The surface this binder covers on fucose mutarotase, from seals (Phocidae), centers on a helix bearing proline, tyrosine, alanine and arginine side chains. Around it lie a loop near the start of the chain, a methionine from another helix and the C-terminal tail. The binder is a helical miniprotein of 94 residues.

The target sequence, possibly one domain of the protein: MVVLKGVPALLSPELLYALARMGHGDEIVFADVNFPTSSICRCGPEEIRADGLGIPELLEAVLKMLPLDTYVESPAAVMELVPSDRKTGLQTPVWRSYQSLLSEAGCTSTLAKIERFEFYARAKKAFAVVATGETALYGNLILKKGVLAPEALF

The starting binder: SLEDLEPGTPAARREGARLLRRALRRFQARDAAYERSRGSRDERRNQRRQARAFAELLYYALKARAAGLTVREVMRILRPLPGYVLAYIHQVIQ

Backbone model:
Amino acid sequence: MVVLKGVPALLSPELLYALARMGHGDEIVFADVNFPTSSICRCGPEEIRADGLGIPELLEAVLKMLPLDTYVESPAAVMELVPSDRKTGLQTPVWRSYQSLLSEAGCTSTLAKIERFEFYARAKKAFAVVATGETALYGNLILKKGVLAPEALF
Amino acid sequence: SLEDLEPGTPAARREGARLLRRALRRFQARDAAYERSRGSRDERRNQRRQARAFAELLYYALKARAAGLTVREVMRILRPLPGYVLAYIHQVIQ
């Protein structure tokens, strides 16, 4: 694979091209190992493989290539804990990694938390789902693409 | 090769532009093949080939910038591309 200067090497051609093809407001899902990626993608989204990669490292790379939507309260969302997991105090340290990476990329919004059924409904409408090797529970992440910087001249 | 040329010189800029135009032609050919294959068993394979050609196109756009072409010059060469692709490349090659 050709290493692209200024483009993170871990972004596959398929992922790079999907990011380019997404329009303003289109969403992309980064799926942990437990997410029903194949089932969801049968509903429409492009299935992109990123086996063996964690979501934090993918997120850091993607944020260099993907502007985030500023017309919504938060362009980044995770799945809300179900009541039983909330009761047991299940920890989700990966969300702190997401928040830190988003902040480093200039996004000041906090992660939105979406109820499980609503998360699946949004994922079915996504442009693409990236199947990753992320093992963190509740690691699934939705990003919403923003407006590209205004073209000064062509 | 482009690596052997001093960045910013007329020779480097000419070679950067030449390689970028070649990458553009390759991408256009793959895009056409993908469009012809929509709905057929070849669609996924052609989509993967198109994605690889896009990655090469982006690579040569960045190389042309490193060789000394301005953003405007690169975008002029890439003008035949669809607007959403142009906007994305424009963002990346700043």
């Amino acid at each position: 694979m050709v290493v692209l200067k200024g483009v993170p090497a871990l972004l596959s051609p398929e992922l790079l091209y999907a990011l380019a093809r997404m329009g303003h407001g289109d969403e992309i899902v980064f799926a942990d190992v437990n997410f029903p990626t194949s089932s969801i993608c049968r509903c429409g989204p492009e299935e992109i493989r990123a086996d063996g990669l964690g979501i934090p490292e993918l997120l850091e790379a993607v944020l260099k290539m993907l502007p985030l939507d500023t017309y919504v309260e938060s362009p980044a969302a995770v799945m809300e804990l179900v009541p039983s997991d909330r009761k047991t105090g299940l920890q989700t340290p990966v969300w702190r990694s997401y928040q830190s990476l988003l902040s480093e990329a200039g996004c000041t919004s906090t992660l939105a938390k979406i109820e499980r059924f609503e998360f699946y409904a949004r994922a079915k409408k996504a442009f693409a789902v990236v199947a990753t090797g992320e093992t963190a529970l509740y690691g699934n992440l939705i990003l919403k693409k923003g407006v590209l910087a205004p073209e000064a001249l062509f | 090769s482009l690596e052997d040329l001093e960045p910013g010189t007329p020779a480097a800029r000419r070679e950067g532009a030449r390689l970028l135009r070649r990458a553009l032609r390759r991408f256009q050919a793959r895009d056409a093949a993908y469009e012809r294959s929509r709905g057929s068993r070849d669609e996924r394979r052609n989509q993967r080939r198109q994605a690889r050609a896009f990655a090469e196109l982006l690579y040569y756009a960045l190389k042309a910038r490193a060789a000394g072409l301005t953003v405007r010059e690169v975008m002029r060469i890439l003008r035949p591309l669809p607007g959403y692709v142009l906007a994305y490349i424009h963002q990346v090659i700043q």

All structures and binding effects here are computed estimates that only experiments could confirm. Each trial alters the parent, meaning the best binder so far, and is compared with it.

What does valine do in place of Ala55, which rests against the target's Pro13 from the binder's second helix? It ranks about the same, so the parent stays. Valine keeps that contact and reaches the target's Leu4, but contacts with the target's Val7 and Met65 are lost elsewhere, perhaps offsetting the gain.

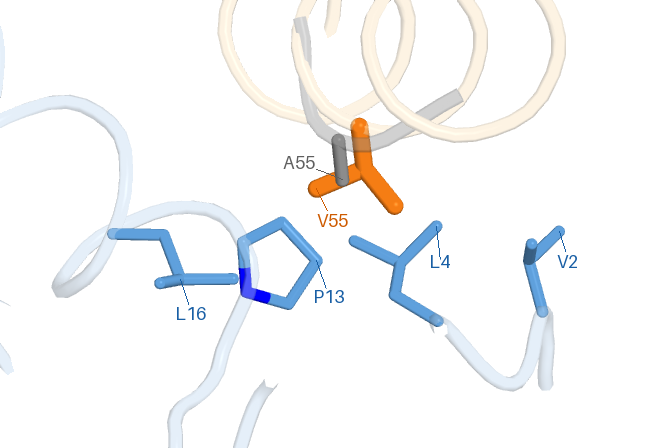
Valine in place of Ala55, with the old side chain gray, the new one orange and the target's Val2, Leu4, Pro13 and Leu16 blue. The close-ups each come from a single predicted structure, whose polar contacts are dashed; the text counts only contacts that most of the models share.

How about proline in place of Tyr84, a fourth-helix residue lying against the target's Arg21? The change is predicted to be harmless, though it is not kept. Proline only grazes the target's Ala20 and Arg21, which suggests that the tyrosine ring contributes little overall.

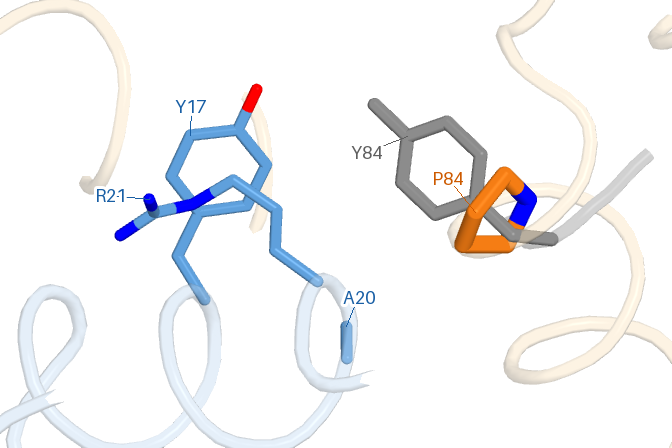
Proline in place of Tyr84, beside the target's Tyr17, Ala20 and Arg21.

What follows from lysine in place of Gln47 together with alanine in place of Gln91? The first glutamine brushes the target's Arg21 and Glu46, while the second leans on its Leu148. The pair ranks level with the parent and is set aside. Lysine forms a salt bridge with Glu46 but sits near the positive Arg21, and alanine nearly loses Leu148, so gains and costs may cancel.

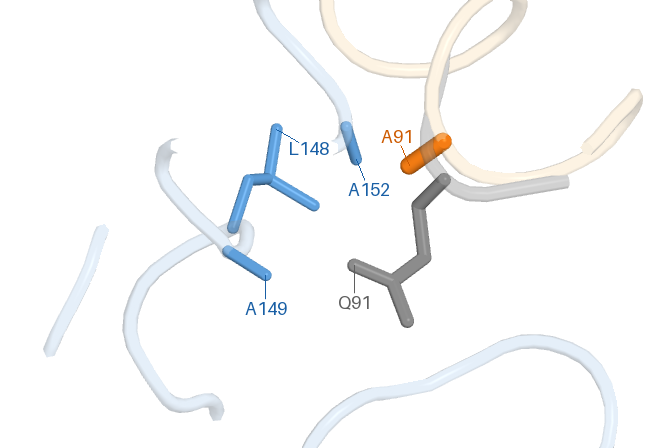
Alanine in place of Gln91, near the target's Leu148, Ala149 and Ala152.

In the fourth helix, the binder's His90 meets Glu151 and Phe154 of the target's tail. What happens with tyrosine in its place? Predicted binding hardly moves, and histidine stays. Tyrosine settles against the target's Leu153 instead, apparently an even trade.

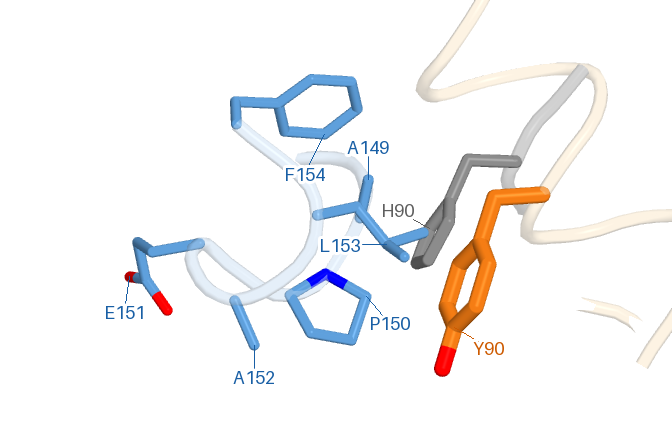
Tyrosine in place of His90, along the target's tail from Ala149 to Phe154.

And asparagine in place of Tyr84, the ring lying on the target's Arg21? This design is predicted to bind better and becomes the parent. Asparagine makes a hydrogen bond to the backbone of Arg21, although the binder's Met75 and His90 let go of the target's Phe154. Neither tyrosine nor proline makes that bond, so it is a plausible source of the gain.

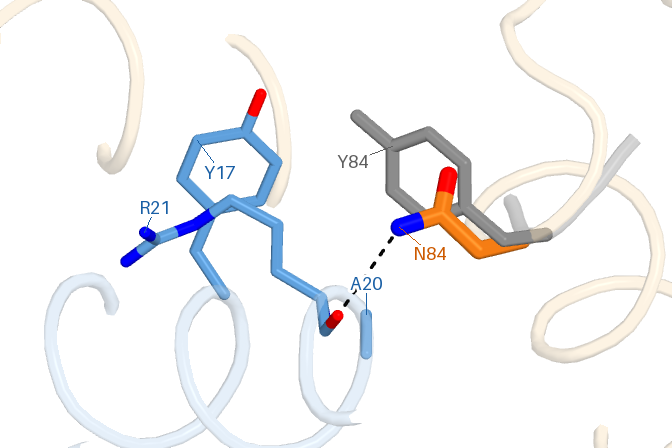
Asparagine in place of Tyr84, with the target's Tyr17, Ala20 and Arg21.

What comes of tryptophan in place of Asn84, now bonded to the backbone of the target's Arg21? The change is expected to hurt, so asparagine remains. The large ring spreads over the target's Tyr17, Ala20 and Arg21, but the hydrogen bond is gone. A well-placed polar group seems to be worth more here than bulk.

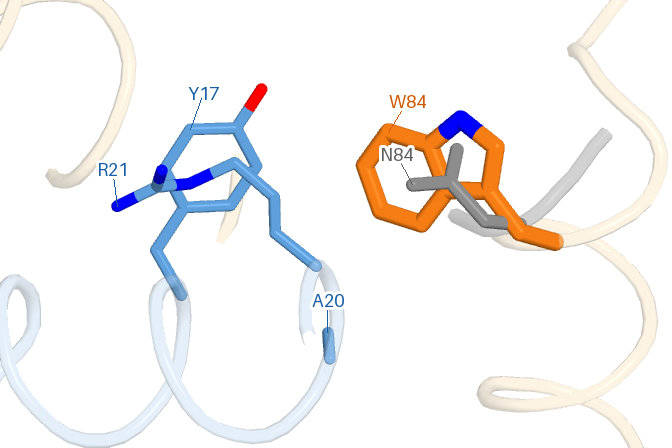
Tryptophan in place of Asn84, next to the target's Tyr17, Ala20 and Arg21.

The binder's Ala66, in the second helix, has no lasting contact with the target. How does arginine fare in its place? It ranks alongside the parent and is not adopted. Arginine reaches the target's Lys5, but both are positively charged, and repulsion may cancel the added contact.

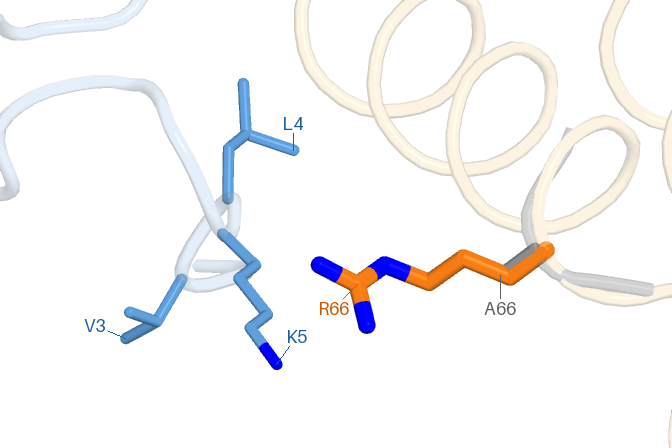
Arginine in place of Ala66, near the target's Val3, Leu4 and Lys5.

What about valine in place of Tyr88? This fourth-helix tyrosine touches the target's Leu19, Ala20, Met65 and Leu148, and hydrogen-bonds to the Met65 backbone. The change is predicted to be harmless, and the parent stands. Valine retains only Ala20, but the binder shifts, bringing its Leu62 onto the target's Leu4 and bonding its Asn84 to the backbone of Ala20. That rearrangement may compensate.

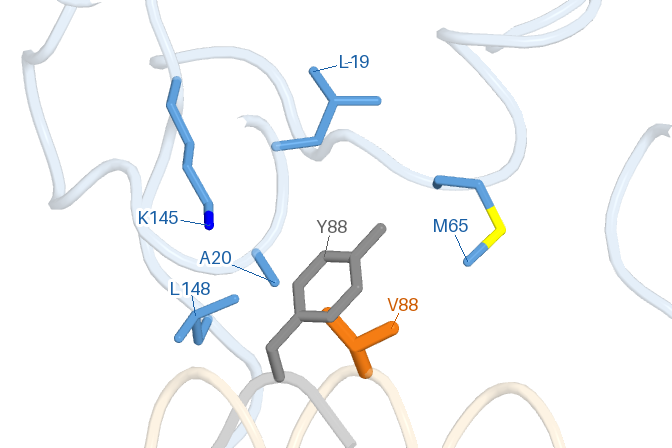
Valine in place of Tyr88, with the target's Leu19, Ala20, Met65 and Leu148.

What is the effect of valine in place of Ala55 plus glutamine in place of Leu62? Both lie in the second helix, where the alanine touches the target's Pro13 and the leucine skims its Lys5 and Val7. The design ranks far better, and both changes pass into the new parent. Valine adds contact with the target's Leu4, while glutamine lies against Leu4 and Lys5 and hydrogen-bonds to the Lys5 backbone. The binder's Gln47 also gains a hydrogen bond to the target's Glu46. Since valine alone makes little difference in an earlier parent, the gain probably comes from glutamine or from the combination.

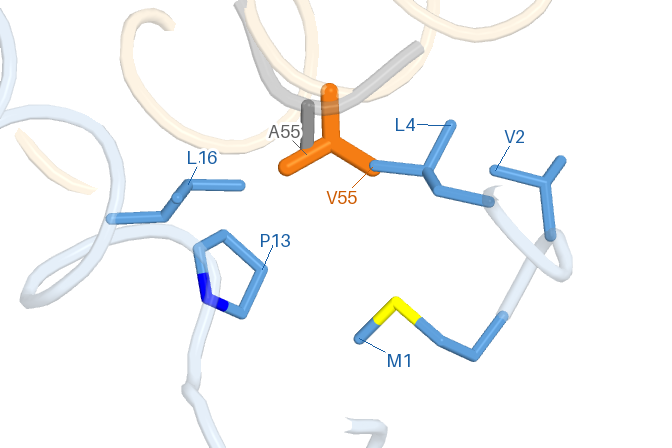
Valine in place of Ala55, among the target's Val2, Leu4, Pro13 and Leu16.

How does the binder respond to aspartate in place of Gln62, which engages the target's Leu4 and Lys5? It is predicted to bind worse, and glutamine is retained. Aspartate makes no stable contact, despite carrying the opposite charge to lysine. It is shorter and lacks glutamine's hydrogen-bond donor, either of which could explain the lost backbone bond.

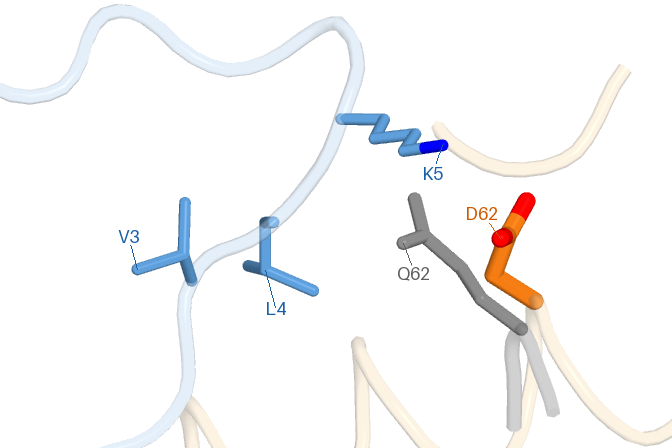
Aspartate in place of Gln62, beside the target's Val3, Leu4 and Lys5.

The binder's Ala51 faces the target's Pro13, Glu14 and Tyr17 from the second helix. What does leucine do in its place? The ranking is essentially unchanged, and alanine stays. Leucine meets the same residues, so its extra bulk seems to buy little, while contacts elsewhere are both gained and lost.

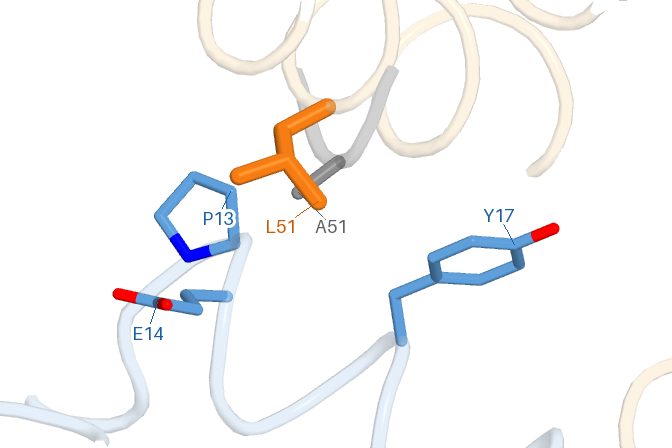
Leucine in place of Ala51, with the target's Pro13, Glu14 and Tyr17.

One turn along, what of leucine in place of Phe54, whose ring covers the target's Leu16, Tyr17 and Ala20? The result is far inferior by the score and is dropped. Leucine holds only Tyr17, and the binder's Tyr88 loses its hydrogen bond to the target's Met65 backbone. The broad, flat ring probably fills this stretch of helix surface in a way that leucine cannot.

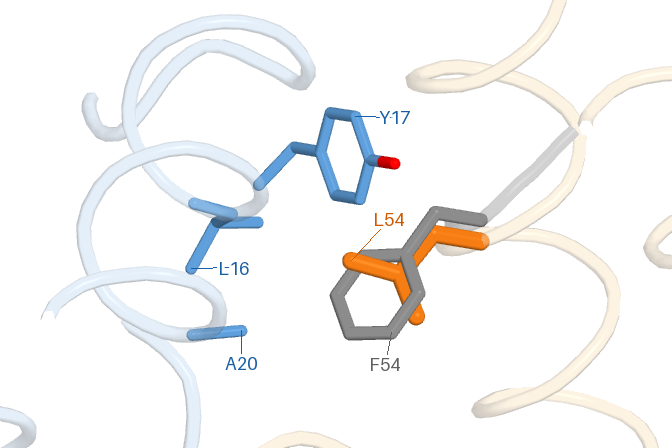
Leucine in place of Phe54, near the target's Leu16, Tyr17 and Ala20.

What happens with phenylalanine in place of Tyr88? In this parent, the tyrosine touches the target's Leu16, Leu19, Ala20 and Met65 and bonds to the Met65 backbone. The change is expected to help and is carried forward. The ring still meets Leu19, Ala20 and Met65, while the binder's Gln91 takes over the backbone bond and its Val92 reaches the target's Val7. Removing the hydroxyl may let a neighbor satisfy that backbone while preserving packing that valine gives up.

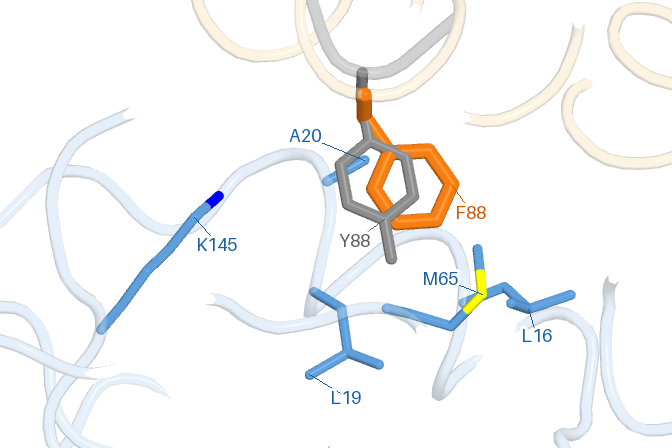
Phenylalanine in place of Tyr88, among the target's Leu16, Leu19, Ala20 and Met65.

How do lysine in place of Gln50 and tryptophan in place of Gln62 fare together? The first glutamine touches and hydrogen-bonds to the target's Tyr17, and the second holds its Leu4 and Lys5. The design ranks far worse, so neither change is kept. Lysine preserves both interactions with Tyr17, whereas tryptophan touches Lys5 but loses Leu4 and the backbone bond. That loss echoes the aspartate result and is a likely cause, though a cost from lysine cannot be excluded.

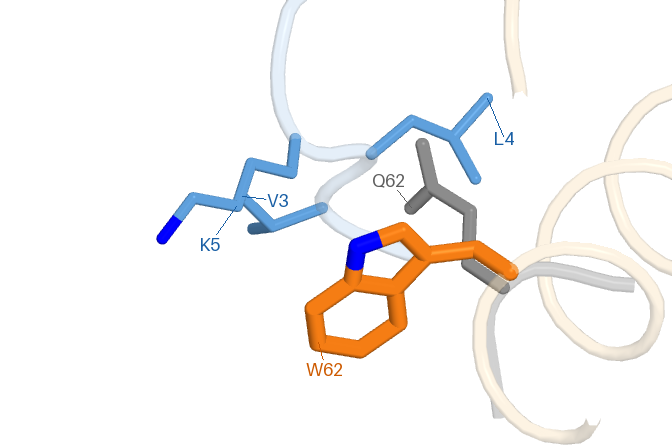
Tryptophan in place of Gln62, next to the target's Val3, Leu4 and Lys5.

What about isoleucine in place of Met75, in the third helix, with methionine in place of His90? Both old residues touch the target's Phe154, and the histidine also bonds to the backbone of its Ala152. The pair is predicted to be neutral, leaving the parent as it is. Isoleucine has no lasting contact, and the new methionine rests on the target's Leu153. These particular tail contacts appear to matter little.

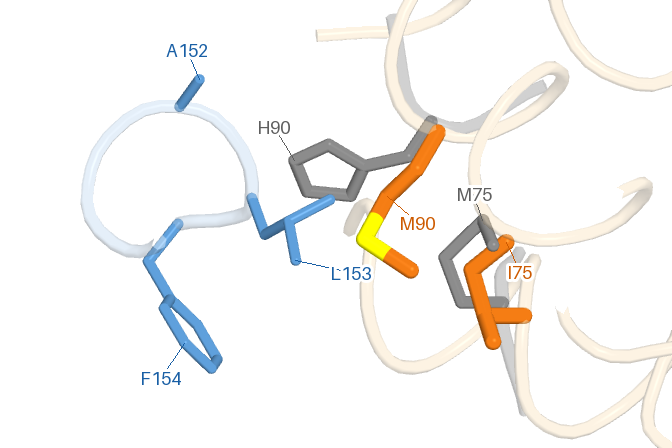
Methionine in place of His90 and isoleucine in place of Met75, with the target's Ala152, Leu153 and Phe154.

The best design overall carries Val55, Gln62, Asn84 and Phe88. It ranks far better than the start, and its interface is predicted with confidence.

Its sequence: SLEDLEPGTPAARREGARLLRRALRRFQARDAAYERSRGSRDERRNQRRQARAFVELLYYAQKARAAGLTVREVMRILRPLPGNVLAFIHQVIQ

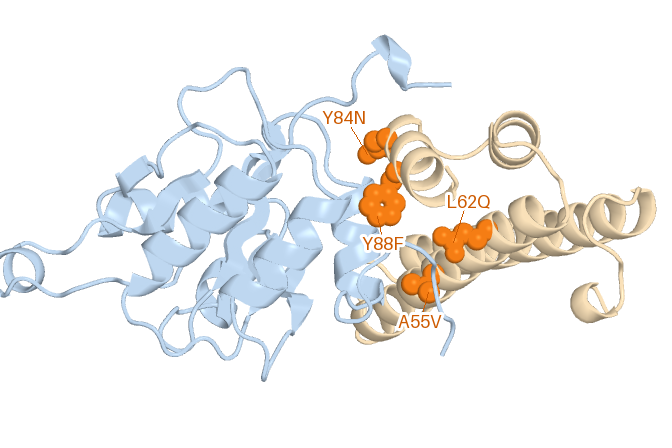
The whole final complex, with the target pale blue, the binder pale orange and the side chains that differ from the start as orange spheres.

For this target, the predictions favor aromatic packing on the central helix, flanked by neutral amides that hydrogen-bond to the target's backbone. Binder position 54 strongly prefers phenylalanine to leucine against the target's Tyr17 and Ala20. Position 88 is more tolerant, but phenylalanine ranks best there, beside the target's Leu19, Ala20 and Met65. Glutamine at 62, accompanied by valine at 55, suits the target's Leu4 and Lys5, and asparagine at 84 suits the backbone of its Arg21.

The predictions argue against aspartate at 62, tryptophan at 84, and the pairing of lysine at 50 with tryptophan at 62. They show no clear reward for extra bulk at 51, for positive charges placed near the target's Lys5 or Arg21, or for reshuffling contacts along its tail.